# A minibinder against a CENP-V/GFA domain-containing protein

The surface this binder covers on its target, a CENP-V/GFA domain-containing protein from Alphaproteobacteria, spans several strands, their neighbouring loops and a helix near the C-terminus. Phenylalanines and leucines lie among charged side chains there.

Target sequence: MNRTGNCLCGQVTFTAEALPRLQACHCSMCRKWVGGPFMAVPCTNAKFEGPVQRYASSEGFERGFCSVCGSSIFFHPIDSDLHGIPIGLFDDPSGLPFKAEFFIDQKPDCYAFADETRKMTGEEFDKKFRNG

The binder is a helical protein of 93 residues.

Starting sequence: SGPIAPFVDLLESDSPEERKVGRRMIADALQRLVDLGRAAPYLGLSKKERARVRRRAKLFLALLKQYAETDHERYVAREAIKYIPKSEAADAQ

A model of the two together, with the target as the first chain:
Amino acid sequence: MNRTGNCLCGQVTFTAEALPRLQACHCSMCRKWVGGPFMAVPCTNAKFEGPVQRYASSEGFERGFCSVCGSSIFFHPIDSDLHGIPIGLFDDPSGLPFKAEFFIDQKPDCYAFADETRKMTGEEFDKKFRNG
Amino acid sequence: SGPIAPFVDLLESDSPEERKVGRRMIADALQRLVDLGRAAPYLGLSKKERARVRRRAKLFLALLKQYAETDHERYVAREAIKYIPKSEAADAQ
């Protein structure tokens, strides 16, 4: 699905091919970065225009943000074509069902989503995908 | 680990299109890491940087071996095996 959007101040714009899914990451790095769960859409062929600044947040990954307004723009595994783009940046977020929550073991107890989602802990992810 | 999980989870999607995107991501990442690892002596990468490349390549190789569905994806995995075992042994020292 071809989608468009922009940051809070409008100076960063994007086009991307969005997969029809919304996912949330509850890990501590994501919560520090956006002030809550990182709710993003996996996109291919993303193109960004404007003042994007990049932060190497961990080995092989970067987070992009607008250098003018501070909006989080993407999470990006630097070896891939994929970008996780925050749902709030999309001009039209329709047709992006909320499917999964990751690192549910790191979610604070003070909130929860009402949607039925697939929930996975960090340990469950590591065991299933054998990171070692 | 953390933020890559949503992308790796595509490999388990009910959608064949989403699974294909996930497989393309890991195959492309693995190929780039193998190419970078082979070029590392000529690019002046430090021992620490080379070790990082090998660790990430091992991750994507394991995923590709588990989820590959096409001959190209299997070929990428076979070529990476030639690189990764040697590089991982050197890093262990």

All structures and binding outcomes here are computed predictions, not laboratory measurements. Each design makes one replacement in the baseline, the best binder so far, which begins as the starting sequence.

1. The first design puts asparagine in place of Phe7, a residue of the binder's first helix that rests against target Phe75, Pro77, Leu82, His83 and Gly84. It ranks lower than the baseline. No reliable bound arrangement emerges, probably because a small polar amide cannot cover this largely nonpolar patch as the ring does.

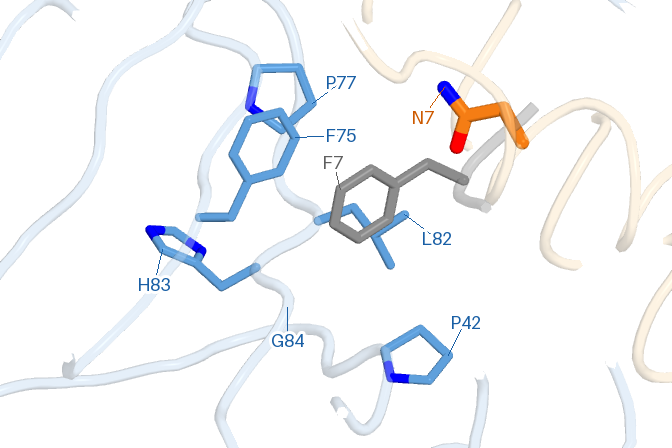
Asparagine (orange) in place of binder Phe7 (gray), with target Pro42, Phe75, Pro77, Leu82, His83 and Gly84 in blue. Dashes in these pictures mark polar contacts in a single prediction; the description keeps to bonds found in a majority of the models.

2. Glutamate in place of Arg55 reverses a charge in the binder's third helix that pairs with target Glu59. The replacement is predicted to be harmless, and the baseline stays. Glutamate finds no lasting partner, which suggests the salt bridge contributes little.

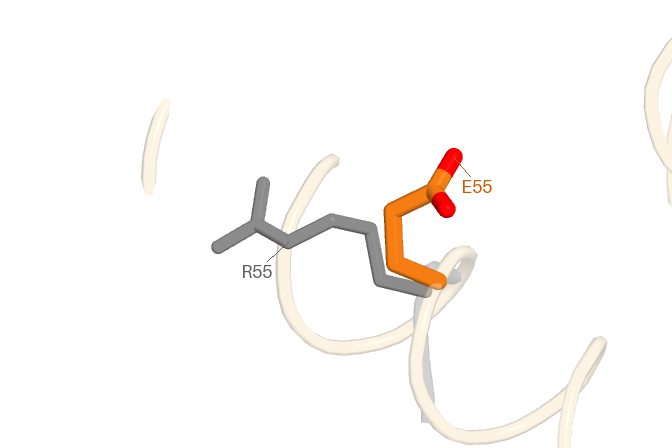
Glutamate in place of binder Arg55, with the old binder overlaid on the new pose.

3. Arginine goes in place of Leu63, which leans from the third helix onto target Phe129. This is predicted to be harmful. The binder can no longer be placed with confidence, and a likely reason is that a charged group suits this contact less than a compact hydrocarbon does.

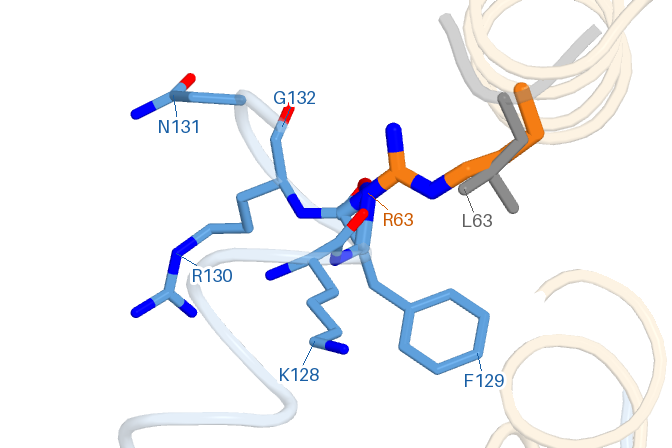
Arginine in place of binder Leu63, beside target Lys128 through Gly132.

4. Leucine in place of Met25 alters a second-helix contact with target Ser80 and Leu82. The design ranks far higher and becomes the baseline. Leucine keeps target Leu82 and reaches Thr44 and Asp81, while binder Asp9 gains a hydrogen bond to target Gln23 and loses its salt bridge to Arg118. The branched, less flexible side chain may seat the helices better.

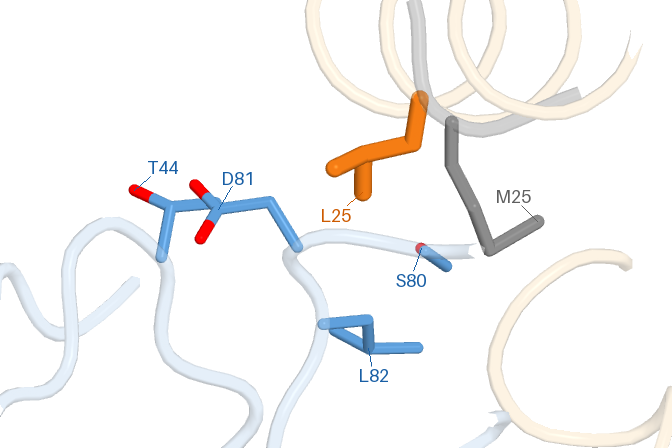
Leucine in place of binder Met25, with target Thr44, Ser80, Asp81 and Leu82.

5. Binder Asp9, in the first helix, forms a salt bridge with target Arg21, hydrogen-bonds to Gln23 and touches Phe102. Asparagine in place of Asp9 is predicted to be very harmful. The amide hydrogen-bonds to target Arg21 and Gln23 and still touches Phe102, but the salt bridge is gone. Since the shapes are so alike, the charge appears to be what matters.

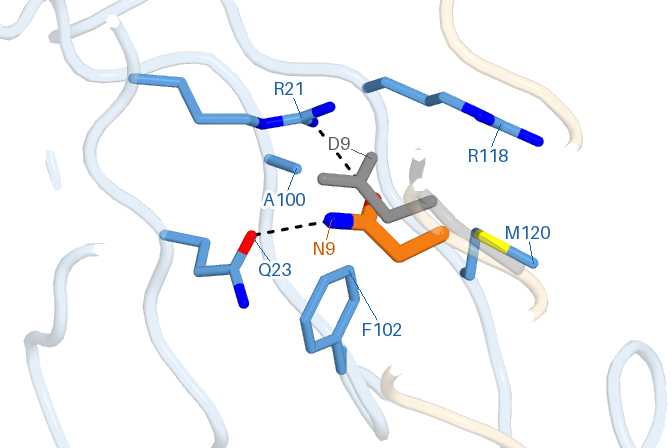
Asparagine in place of binder Asp9, with target residues including Arg21, Gln23, Phe102 and Arg118.

6. Glutamate in place of Asp28 lengthens a second-helix side chain that has no consistent contact with the target. The ranking is essentially unchanged, so aspartate stays. Glutamate also finds no partner, and keeping the same charge presumably disturbs little.

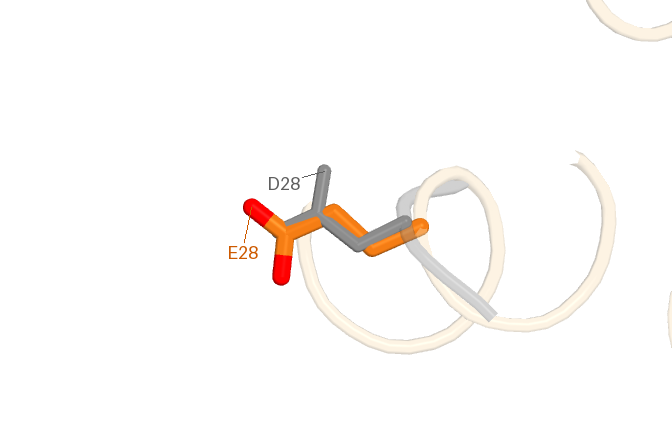
Glutamate in place of binder Asp28, with no target residue near enough to draw.

7. Tyrosine goes in place of Gln66, a third-helix residue that only grazes target Lys128 and Gly132. It is predicted to be harmless and is not carried forward. The ring lies against target Lys128, but binder Val8 loses that same lysine, so gains and losses may cancel.

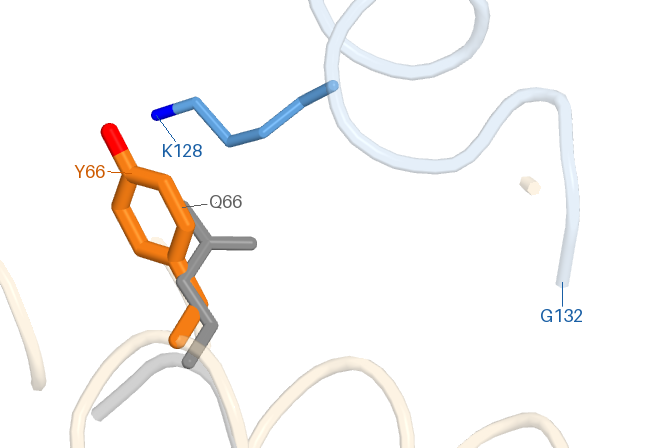
Tyrosine in place of binder Gln66, near target Lys128 and Gly132.

8. Asparagine in place of Phe60 removes a third-helix ring that touches target Asp79. The design ranks far lower. Asparagine makes no stable target contact, and first-helix contacts change too, with binder Asp9 losing its hydrogen bond to target Gln23. Such distant effects suggest the ring helps hold the binder's helices in position.

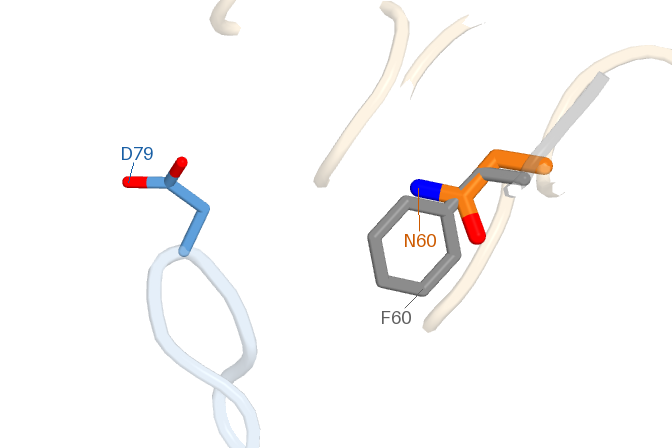
Asparagine in place of binder Phe60, near target Asp79.

9. Near the start of the first helix, glycine goes in place of Pro3, which sits against target Phe61 and Phe75. The replacement is predicted to be helpful and joins Leu25 in the baseline. Glycine only brushes those rings, so the contacts do not explain the gain, though a freer backbone might let the helix settle.

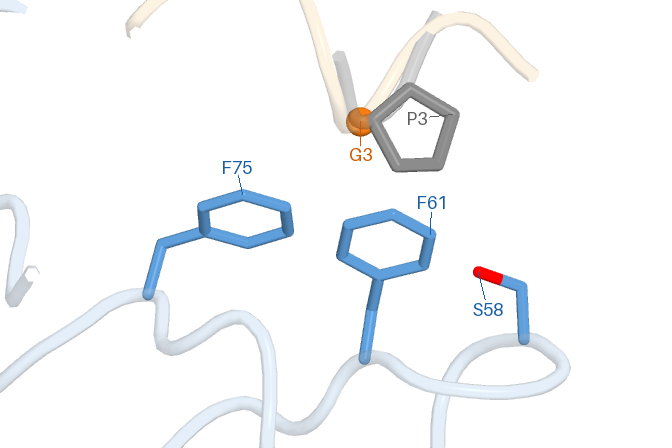
Glycine in place of binder Pro3, with target Ser58, Phe61 and Phe75.

10. Binder Arg56, in the third helix, touches target Gly60 and forms a salt bridge with Asp79. With asparagine in place of Arg56, the design ranks lower. The amide hydrogen-bonds to the backbone of target Gly60 and Ile78, which apparently does not make up for the lost charge pair.

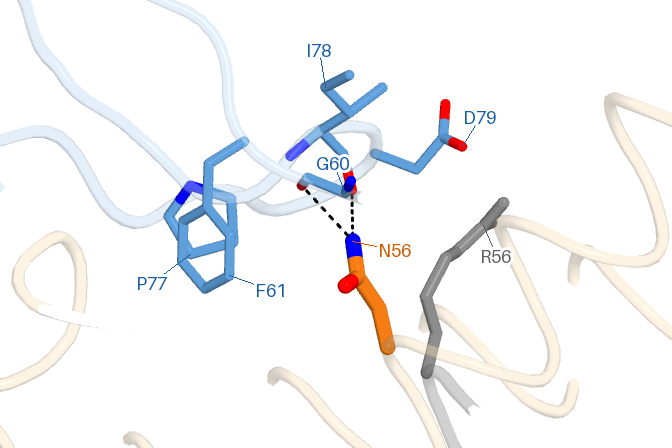
Asparagine in place of binder Arg56, with target Gly60, Phe61, Pro77, Ile78 and Asp79.

11. Proline goes in place of Arg24, a second-helix residue in only glancing contact with target Thr44. This is predicted to be very harmful. Proline has no regular target contact, and binder Ser13 and Glu18 lose contacts with target Arg21 and Pro20, respectively. Lacking a backbone amide hydrogen, proline probably distorts the helix.

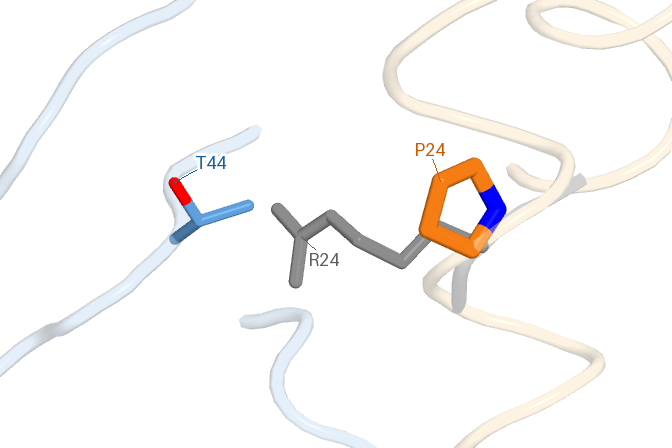
Proline in place of binder Arg24, near target Thr44.

12. Methionine in place of Pro6 changes a first-helix contact with target Phe102. The design ranks about level with the baseline, which is retained. Methionine reaches target Phe75, Leu82 and Gly84 instead, perhaps trading one nonpolar contact surface for another of similar worth.

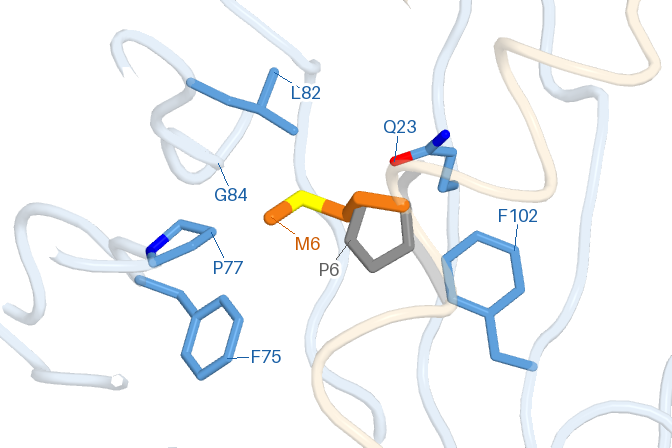
Methionine in place of binder Pro6, with target residues including Phe75, Leu82, Gly84 and Phe102.

13. Lysine in place of Arg55 keeps the positive charge that pairs with target Glu59. It is predicted to be harmless, and arginine stays. Lysine does not hold the pairing, but binder Arg56 takes it up. As with glutamate here, the salt bridge from position 55 seems dispensable.

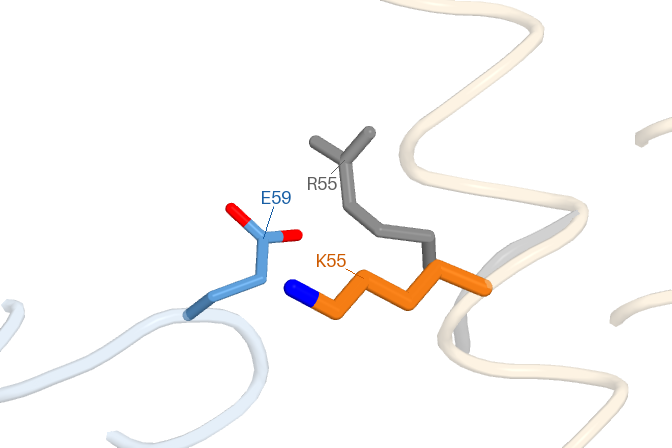
Lysine in place of binder Arg55, near target Glu59.

14. Aspartate goes in place of Leu10, which meets target Leu19 from the first helix. The design ranks far lower. Its bound position is uncertain, plausibly because pressing a charge against a nonpolar side chain strips away water with nothing in return.

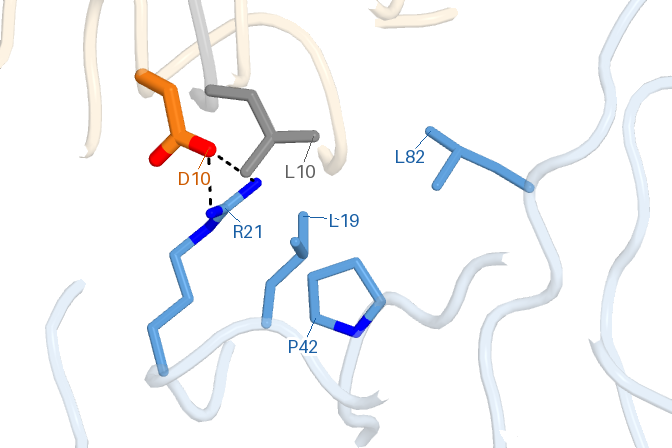
Aspartate in place of binder Leu10, with target Leu19, Arg21, Pro42 and Leu82.

15. Methionine in place of Ile4 changes a first-helix residue that touches target Phe129 in the baseline. The design ranks higher and is carried forward. Methionine spans target Phe61 and Phe129, and binder Gln66 gains a hydrogen bond to the backbone of target Lys128. The longer, flexible chain probably fits better between the rings.

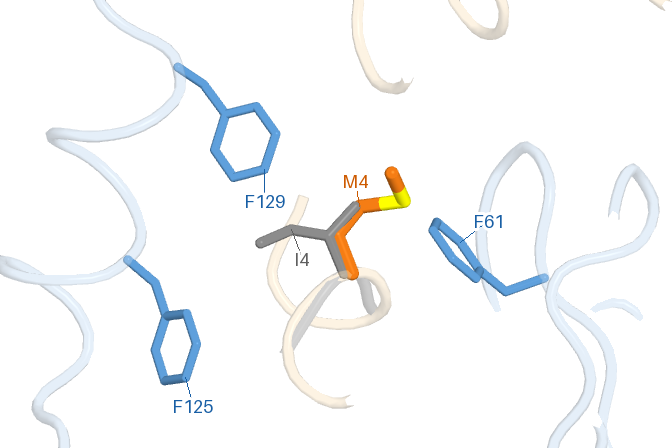
Methionine in place of binder Ile4, with target Phe61, Phe125 and Phe129.

16. Aspartate in place of Leu63 revisits the third helix's contact with target Phe129. It is predicted to be very harmful. Aspartate hardly reaches the ring, the binder shifts, and its Met4 leaves target Phe61 and Phe129. With both charges disfavored here, nonpolar packing at position 63 seems to help anchor the binder.

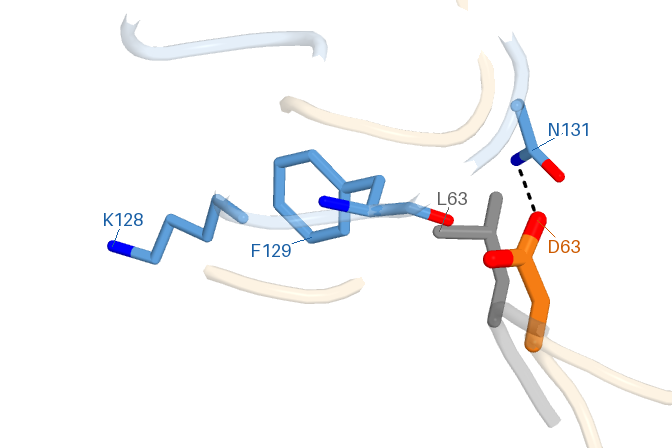
Aspartate in place of binder Leu63, with target Lys128, Phe129 and Asn131.

17. At the binder's N-terminus, threonine goes in place of Ser1, which touches target Phe129. The ranking scarcely moves, and the baseline stands. Threonine keeps that contact, so its extra methyl group seems to add little.

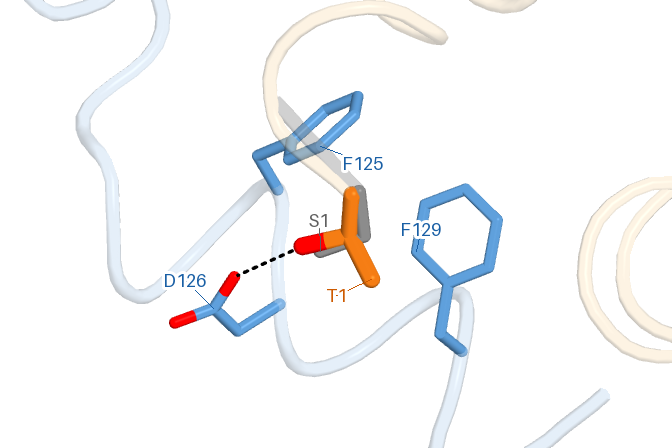
Threonine in place of binder Ser1, with target Phe125, Asp126 and Phe129.

18. Binder Ser13, in the loop after the first helix, hydrogen-bonds to target Arg21. Proline in place of Ser13 is predicted to be harmful. It makes no persistent target contact, and the missing bond, a stiffer loop or both may be responsible.

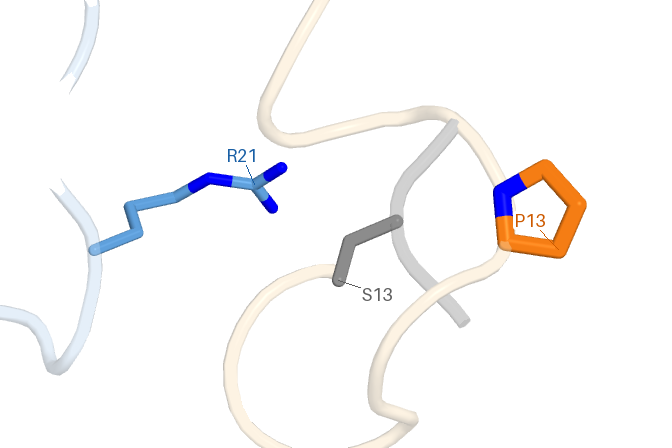
Proline in place of binder Ser13, near target Arg21.

19. Tryptophan in place of Leu10 enlarges the side chain facing target Leu19. This design ranks far lower. The ring touches target Leu19, Arg21, Pro42 and Leu82, but neighbouring binder Asp9 loses its hold on target Gln23. The added bulk probably crowds that polar site, so wider contact need not mean a better fit.

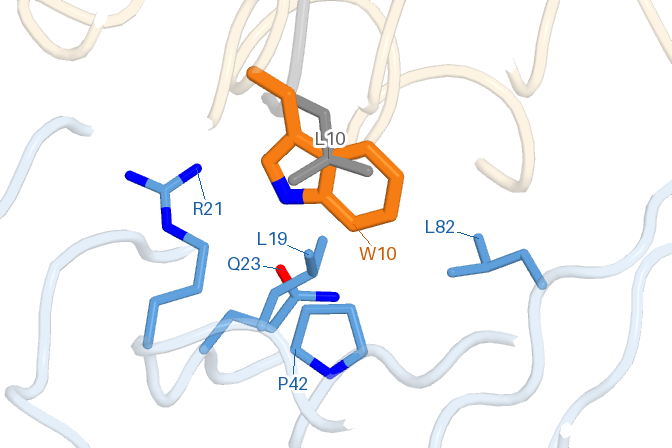
Tryptophan in place of binder Leu10, with target Leu19, Arg21, Gln23, Pro42 and Leu82.

The best overall is design 15, with glycine in place of Pro3, methionine in place of Ile4 and leucine in place of Met25. It ranks far higher than the start, and its interface is predicted with confidence.

Final sequence: SGGMAPFVDLLESDSPEERKVGRRLIADALQRLVDLGRAAPYLGLSKKERARVRRRAKLFLALLKQYAETDHERYVAREAIKYIPKSEAADAQ

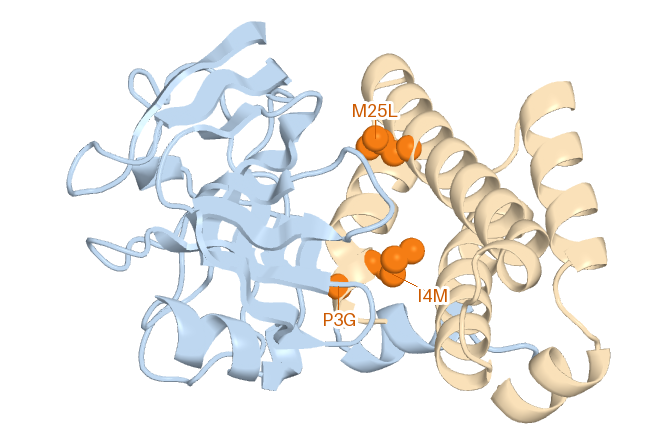
The final complex, with the target pale blue, the binder pale orange and side chains that differ from the start as orange spheres.

Against this target, the predictions favor nonpolar side chains of well-matched size. Binder Phe7 covers the patch around target Pro77 and Leu82, binder Leu25 sits by target Thr44 and Leu82, and binder Leu10 meets target Leu19. Binder Met4 bridges target Phe61 and Phe129, with binder Leu63 also against the latter. Glycine is preferred to proline at binder position 3, and phenylalanine to asparagine at 60.

The favored polar contacts are specific: a negative charge at binder position 9 and a serine at 13, both facing target Arg21, and arginine at binder position 56 facing target Asp79. Binder positions 1, 6, 28, 55 and 66 tolerate the replacements tried, without gain. The predictions argue against putting asparagine at binder position 7, 9, 56 or 60, either charge at 63, an acid or a bulky ring at 10, and proline at 13 or 24.